Reading the interface between a minibinder and TusC

The target is the sulfurtransferase TusC from Kushneria, possibly a single domain of the protein.

Target sequence: MESKSILVVVRHPPHGSSWVREGLETALVGAALGQPPNLLFSGDGILALLAHQQRGALGQKGSAAMLEGLSLYDIEPLWYDRHSLEARGLDASQLIPGCQQASTADMIARHDVVMSF

The starting design, a 92-residue minibinder: SEEEEEYFYELFKGNARKSFENIMRLLRRMIEELKENGRVPRELYSELFESVEEFKKAVKEGGYDKEDVKKAKKYLKEQYNEFLDLYKEKNQ

A model of the two together, with the target as the first chain:
Amino acid sequence: MESKSILVVVRHPPHGSSWVREGLETALVGAALGQPPNLLFSGDGILALLAHQQRGALGQKGSAAMLEGLSLYDIEPLWYDRHSLEARGLDASQLIPGCQQASTADMIARHDVVMSF
Amino acid sequence: SEEEEEYFYELFKGNARKSFENIMRLLRRMIEELKENGRVPRELYSELFESVEEFKKAVKEGGYDKEDVKKAKKYLKEQYNEFLDLYKEKNQ
Repeated sequence: MESKSILVVVRHPPHGSSWVREGLETALVGAALGQPPNLLFSGDGILALLAHQQRGALGQKGSAAMLEGLSLYDIEPLWYDRHSLEARGLDASQLIPGCQQASTADMIARHDVVMSF
Repeated sequence: SEEEEEYFYELFKGNARKSFENIMRLLRRMIEELKENGRVPRELYSELFESVEEFKKAVKEGGYDKEDVKKAKKYLKEQYNEFLDLYKEKNQ
């Protein structure tokens, strides 16, 4: 009867597939049912958090709108894997507001259910 | 339980009933997909989210007893938890 701790991990890039959108929709299902998950971007998934991609460089405008709506569903902060960012030569200042770094391994260990996209 | 599902099905009318029925149908289909294929087609999550939001809107607009709505939402959350238990079993 108690709520479960849910982690949604987005590992695929925002372009070339619907993985990011589906990960966000999965997160929204949990939130809509009163179980907002933590949302972690790892691997190529961190590219969805780049500020310039949010402005419309993405071919998928719906994903940007979904990201803006997540805090309304108590899905905050937006977690990202620090090592994934560094491996791609990126800096945290390039990300949209509301991101916090995390260890993917630590996040996985602390959640009852992990769903990967 | 089947008795609880029937109770809520009979309680709700119109859009609230339709969306409740849709949620239950989608959850059963998602469970079947996990059992048969080990994964859920991604579009089913989108459909489920939409149906849950439609249900929440319909029960808010429909003038239902607040305690009945609370029980129904708890029931739906419990059904989703059954899906999550299976998901964990299949992916861990």

The site includes a target helix bearing Glu22, Glu25, Val29 and Leu33, neighbouring strands bearing Ile6 and Met115, and nearby loops. The binder meets it mainly through helices 3 and 4. All structures and binding outcomes here are computed, and none is measured.

Each round is compared with the parent, the best design so far, and its changes are dropped unless it takes that place. Changed residues are the binder's, and the residues they touch are the target's.

1. Problem: Leucine 48 to arginine and glutamate 53 to arginine come with leucine 76 to phenylalanine. Leu48 rests on Val29, Glu53 hydrogen-bonds to Tyr73, and Leu76 grazes Leu33. Should we worry about binding? Solution: Yes, it is predicted to worsen greatly. No reliable bound structure emerges, but putting a charge against hydrophobic Val29 is one plausible cost.

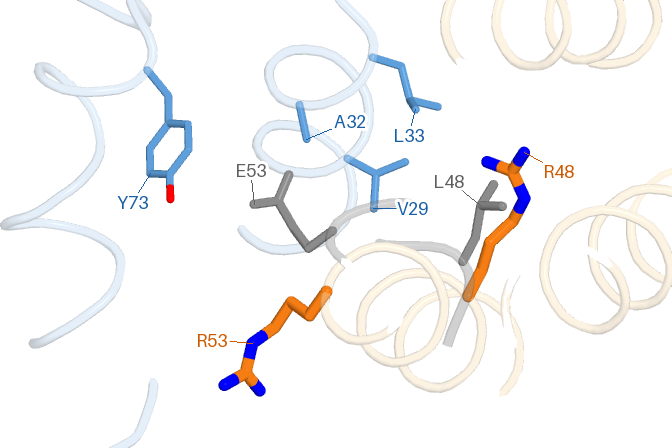
Leucine 48 and glutamate 53 to arginine near Val29 and Tyr73, with old side chains gray, new ones orange and target residues blue. In every panel, a dashed line is a polar contact in that particular model; some don't hold up in repeat predictions, and the text doesn't count them.

2. Problem: Leu48 touches Val29, Lys77 bonds to Ser3 and lies against Gln35, and Tyr80 covers Val29 and Leu33. Do leucine 48 to glutamine, lysine 77 to methionine and tyrosine 80 to phenylalanine make the association less stable? Solution: Yes, the modelled association is less stable. Phe80 keeps its partners and adds Gly30 and Gln35, but Gln48 loses its footing and Met77 only skims the target. Lost packing and hydrogen bonding probably outweigh the gain.

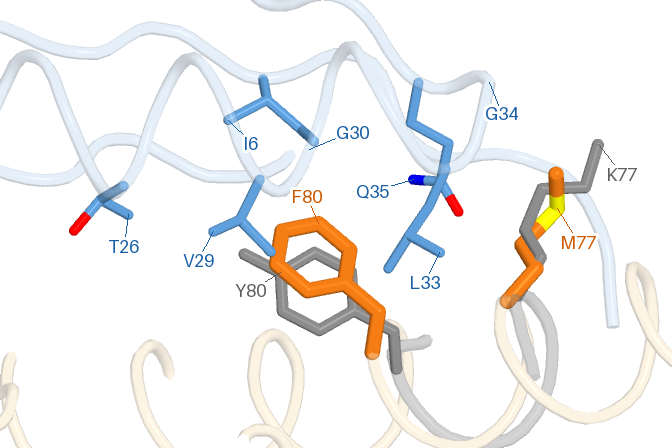
Tyrosine 80 to phenylalanine and lysine 77 to methionine, near Val29, Leu33 and Gln35.

3. Problem: Asn81 touches Lys4 and bonds to Gln35, while Asp85 forms a salt bridge with Lys4. With asparagine 81 to phenylalanine and aspartate 85 to tyrosine, does the binder hold on differently? Solution: Yes, it is expected to lose hold. Both rings lie against Lys4, with Phe81 reaching Ile6 and Tyr85 reaching Val113. The extra packing seems not to repay the lost hydrogen bond and charge pair.

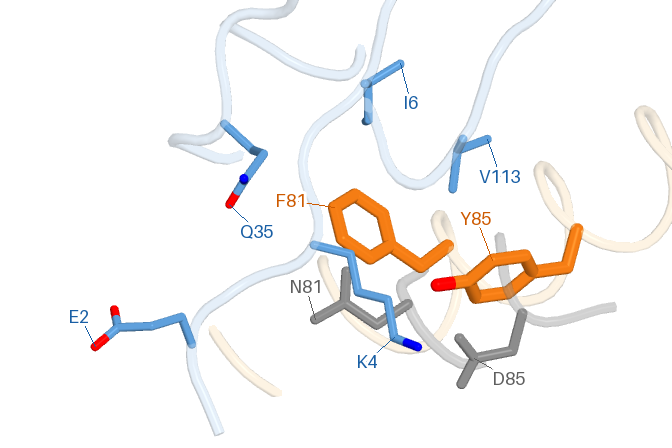
Asparagine 81 to phenylalanine and aspartate 85 to tyrosine, near Lys4, Ile6 and Gln35.

4. Problem: Glu53 bonds to Tyr73, and Lys88 to the backbone of Asp112. Do glutamate 53 to lysine and lysine 88 to tyrosine favour or disfavour binding? Solution: They strongly disfavour predicted binding. Lys53 finds no lasting partner, Tyr88 touches Asp112 without the bond, and the binder's Phe49 leaves Tyr73. Loosening both helices at once may explain the drop.

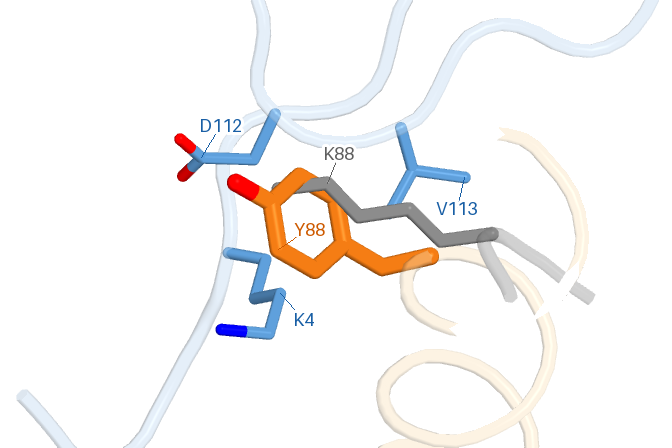
Lysine 88 to tyrosine, near Asp112 and Val113.

5. Problem: Ser46 bonds to Glu25, Leu84 nestles among Lys4, Ile6, Val113 and Met115, and Gln92 brushes Asp112. How would serine 46 to alanine, leucine 84 to glutamine and glutamine 92 to leucine affect the interaction? Solution: They are predicted to weaken it greatly. Ala46 loses the bond, and Gln84 keeps only Ile6 and Met115, though Leu92 reaches Arg11 and Trp19. A polar amide probably suits the largely hydrophobic strand surface poorly.

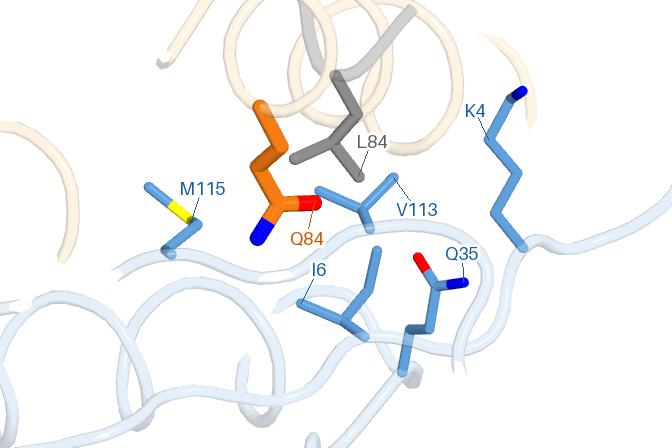
Leucine 84 to glutamine, near Ile6, Val113 and Met115.

6. Problem: Tyr45 lies on Thr26 and Met115, while Lys74 grazes Met1 and Glu78 rests on it. True or false: tyrosine 45 to phenylalanine, lysine 74 to arginine and glutamate 78 to lysine make a weaker binder? Solution: False, computed binding barely shifts. Phe45 keeps both partners, suggesting the hydroxyl is dispensable, and Arg74 takes up Met1 as Lys78 lets go.

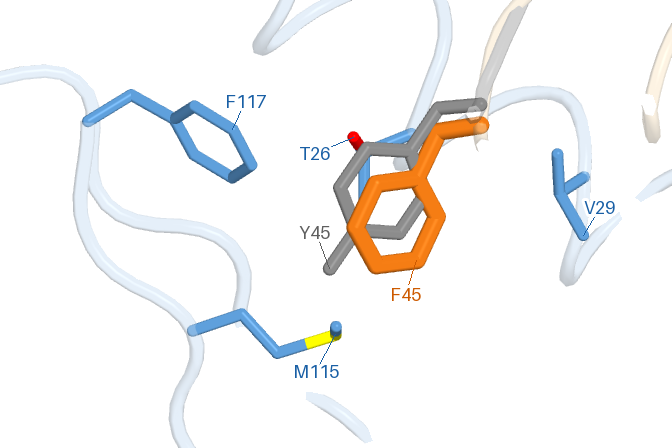
Tyrosine 45 to phenylalanine, near Thr26 and Met115.

7. Problem: Phe49 spans Leu28, Val29, Ala32 and Tyr73, while Lys77 bonds to Ser3 and Lys88 to Asp112. Should we worry about phenylalanine 49 to valine, lysine 77 to tryptophan and lysine 88 to tyrosine? Solution: Yes, binding is predicted to be far worse. Without a trustworthy model of the complex, we cannot separate the smaller side chain's effect from that of the two new rings.

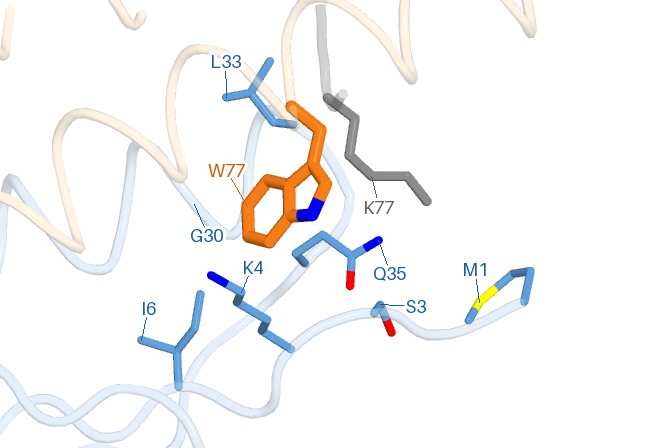
Lysine 77 to tryptophan, near Ser3 and Gln35.

8. Problem: Glu78 touches Met1, and Asn81 meets Lys4 and Gln35. Do glutamate 78 to tyrosine and asparagine 81 to tyrosine destabilise the association? Solution: No, modelled stability is about the same. Tyr78 makes no lasting contact, but Tyr81 bonds to Gln35 and the Lys4 backbone, while the binder's Lys77 loses its contacts. Unlike the phenylalanine of round 3, this ring can hydrogen-bond, which may be why it is tolerated.

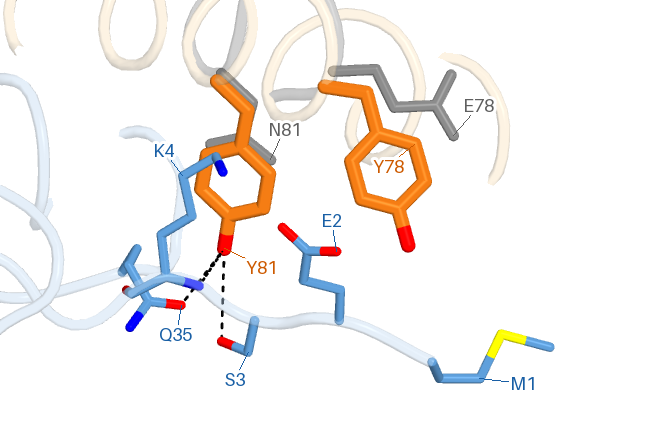
Asparagine 81 and glutamate 78 to tyrosine, near Met1, Lys4 and Gln35.

9. Problem: Tyr45 sits on Thr26 and Met115, and Ser46 bonds to Glu25. With tyrosine 45 to leucine and serine 46 to lysine, does the binder hold on differently? Solution: Yes, it is predicted to hold on better, and this becomes the parent. Both new side chains lie against Glu25, the binder's Arg39 gains a salt bridge with Glu22, and its Tyr80 reaches Gly30. The smaller leucine may let helix 3 settle, and lysine may suit the acidic surroundings, but neither is tested alone.

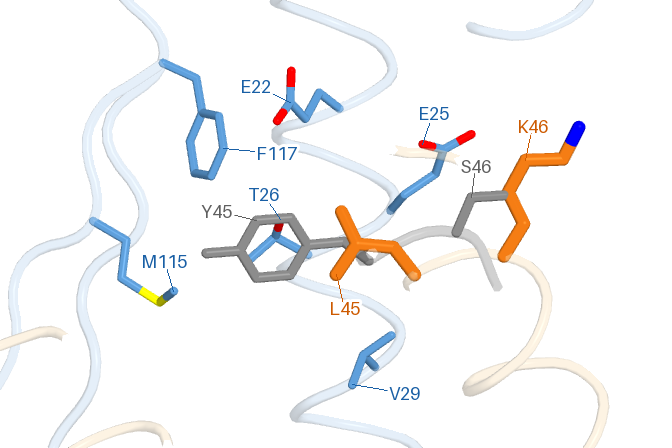
Tyrosine 45 to leucine and serine 46 to lysine, near Glu22, Glu25 and Thr26.

10. Problem: Arg42 now touches Ser18, Arg21 and Glu22 and forms a salt bridge with Glu25, while Glu36 and Asp65 have no regular target partners. Do glutamate 36 to alanine, arginine 42 to leucine and aspartate 65 to proline favour or disfavour binding? Solution: They favour predicted binding, and all three carry forward into the new parent. Leu42 lies against Arg21 and Glu22, and the binder's Leu45 also reaches Glu22. Removing a positive charge beside Arg21 may be worth the lost salt bridge. Ala36 and Pro65 stay off the target but could help by steadying the fold.

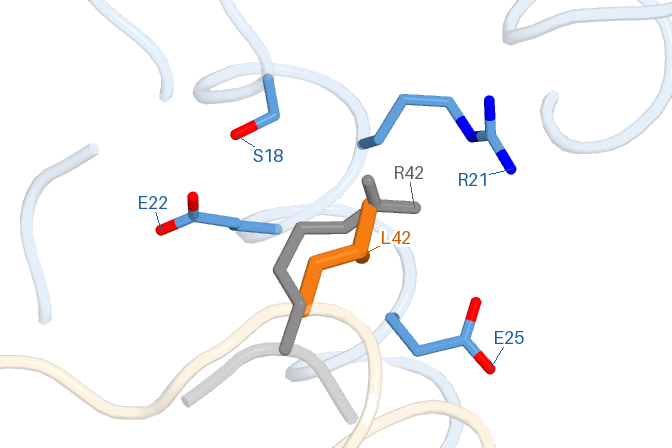
Arginine 42 to leucine, near Arg21, Glu22 and Glu25.

11. Problem: Leu45 lies along Glu22 and Glu25, and Phe83 grazes Met115. How would leucine 45 to glutamine and phenylalanine 83 to leucine affect the interaction? Solution: They are expected to weaken it sharply. Gln45 moves to Thr26 and bonds there, Leu83 is out of contact, and the binder's Tyr87 loses a bond to the Ser116 backbone. The new bond may be poor payment for leucine's packing, or the missing ring may unsettle helix 4.

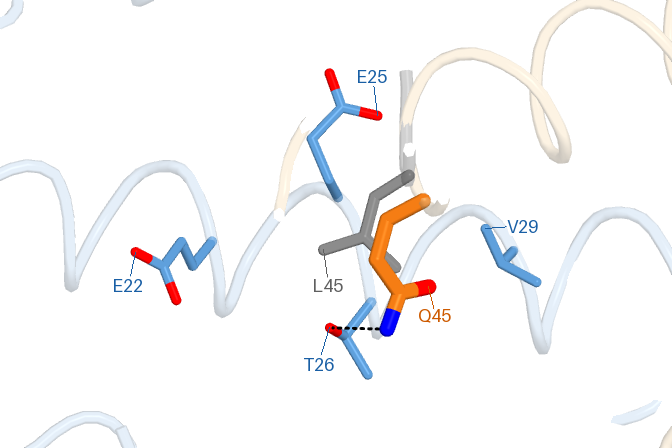
Leucine 45 to glutamine, near Glu22, Glu25 and Thr26.

12. Problem: Arg39 rests on Trp19 and pairs with Glu22, and Lys88 bonds to the Asp112 backbone. True or false: arginine 39 to histidine and lysine 88 to glutamine make a weaker binder? Solution: False, predicted binding hardly moves. His39 hydrogen-bonds to Glu22, and Gln88 keeps the backbone bond while touching Val113. Hydrogen bonding seems to suffice at both positions, even without the charges.

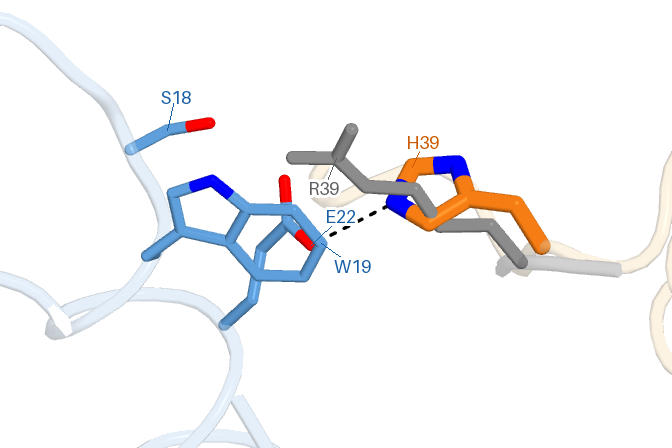
Arginine 39 to histidine, near Trp19 and Glu22.

13. Problem: Leu42 touches Arg21 and Glu22, Phe49 reaches from Leu28 to Tyr73, and Glu53 bonds to Tyr73. Should we worry about leucine 42 to aspartate, phenylalanine 49 to isoleucine and glutamate 53 to tyrosine? Solution: Yes, binding is predicted to worsen. Ile49 meets Glu25, Leu28 and Val29, but neither it nor Tyr53 holds Tyr73. Asp42 pairs with Arg21 yet sits near negative Glu25. As with arginine there, a charge may attract one neighbour while repelling another.

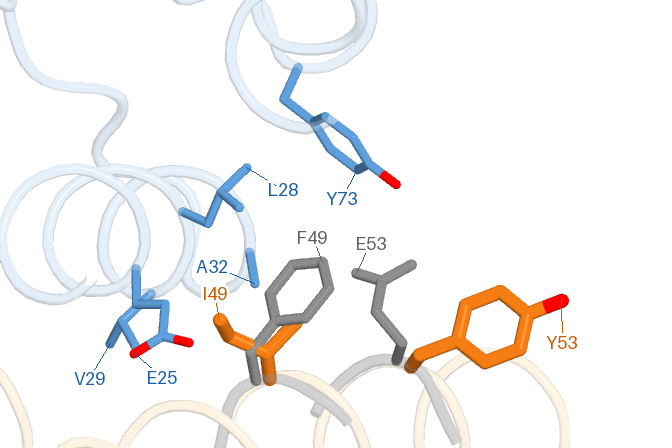
Phenylalanine 49 to isoleucine and glutamate 53 to tyrosine, near Leu28, Val29 and Tyr73.

14. Problem: Leu45 lies on Glu22 and Glu25, and Leu48 on Val29. Do leucine 45 to phenylalanine and leucine 48 to tyrosine make the association less stable? Solution: Yes, much less stable in the model. Phe45 shifts to Thr26, Tyr48 touches Val29 and Leu33, and the binder's Tyr80 leaves Gly30. A ring at 45 may undo the fit gained in round 9, and a second ring may add crowding.

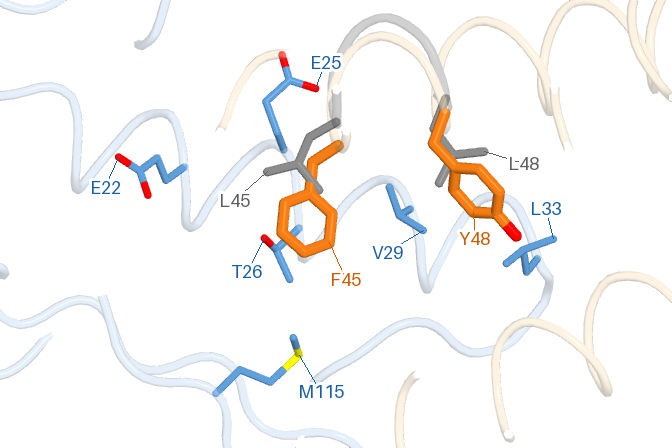
Leucine 45 to phenylalanine and leucine 48 to tyrosine, near Thr26, Val29 and Leu33.

15. Problem: Leu42 meets Arg21 and Glu22, Val52 sits against Ala32 and Leu33, and Phe83 skims Met115. With leucine 42 to tryptophan, valine 52 to tryptophan and phenylalanine 83 to leucine, does the binder hold on differently? Solution: Yes, its predicted hold is far weaker. No dependable bound arrangement appears. The tryptophans may be too bulky, though Leu83 also features in the setback of round 11.

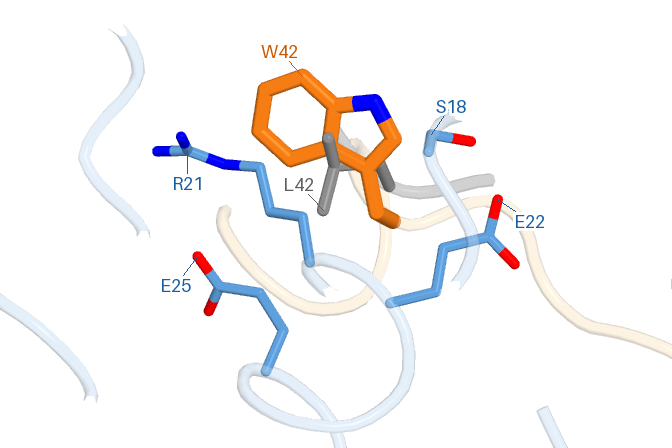
Leucine 42 to tryptophan, near Arg21, Glu22 and Glu25.

16. Problem: Val40 brushes Glu22, and Lys56 bonds to the Ala32 backbone. Do valine 40 to isoleucine and lysine 56 to tryptophan favour or disfavour binding? Solution: They are predicted to do neither. Ile40 remains marginal and Trp56 keeps the backbone bond, so this edge of the site seems to accept quite different hydrogen-bond donors.

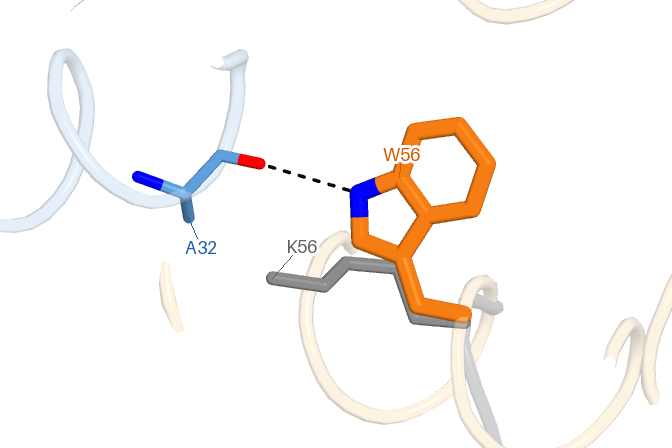
Lysine 56 to tryptophan, near Ala32.

17. Problem: Phe49 covers Leu28, Val29, Ala32 and Tyr73, and Leu76 grazes Leu33. How would phenylalanine 49 to asparagine and leucine 76 to valine affect the interaction? Solution: They leave the computed interaction about the same. Asn49 still touches Leu28 and Val29, and bonds to Glu25 and the backbones of Glu25 and Val29. Val76 remains marginal, and the binder's Glu53 leaves Tyr73. The new bonds may compensate for the lost ring, an option valine and isoleucine lack.

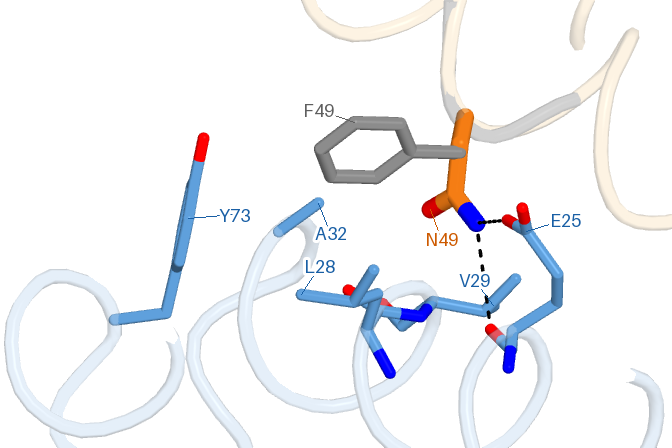
Phenylalanine 49 to asparagine, near Glu25, Leu28 and Val29.

The best design comes from round 10 and is predicted to bind far better than the start, with a confidently modelled interface. It carries glutamate 36 to alanine, arginine 42 to leucine, tyrosine 45 to leucine, serine 46 to lysine and aspartate 65 to proline.

Final sequence: SEEEEEYFYELFKGNARKSFENIMRLLRRMIEELKANGRVPLELLKELFESVEEFKKAVKEGGYPKEDVKKAKKYLKEQYNEFLDLYKEKNQ

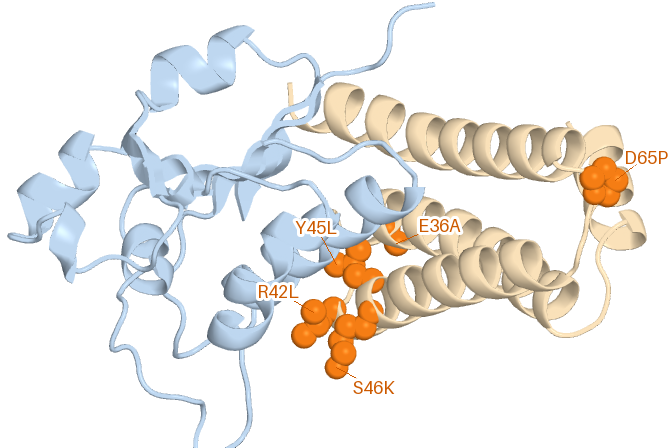
The final complex, with the target pale blue, the binder pale orange and side chains that differ from the start as orange spheres.

What does this target want? Since changes come in groups, each preference is an inference. Against the target's charged Arg21, Glu22 and Glu25, the predictions favour leucines at binder positions 42 and 45, with lysine at 46. Over the target's Val29, Ala32 and Leu33, they favour keeping the binder's Leu48, Val52 and Tyr80, and on its strands, Leu84 and Tyr87. Binder position 49 accepts either phenylalanine's broad packing or asparagine's hydrogen bonds.

Around the rim, the predictions favour side chains able to hydrogen-bond at binder positions 39, 56, 81 and 88, along with Asp85 facing the target's Lys4. Glu53 and Lys77 are safest kept, although their contacts can lapse without predicted cost. Avoid polar replacements for the leucines at 45, 48 and 84, charges at 42, large rings at 42, 45, 48 and 52, tyrosine at 88 and leucine in place of Phe83.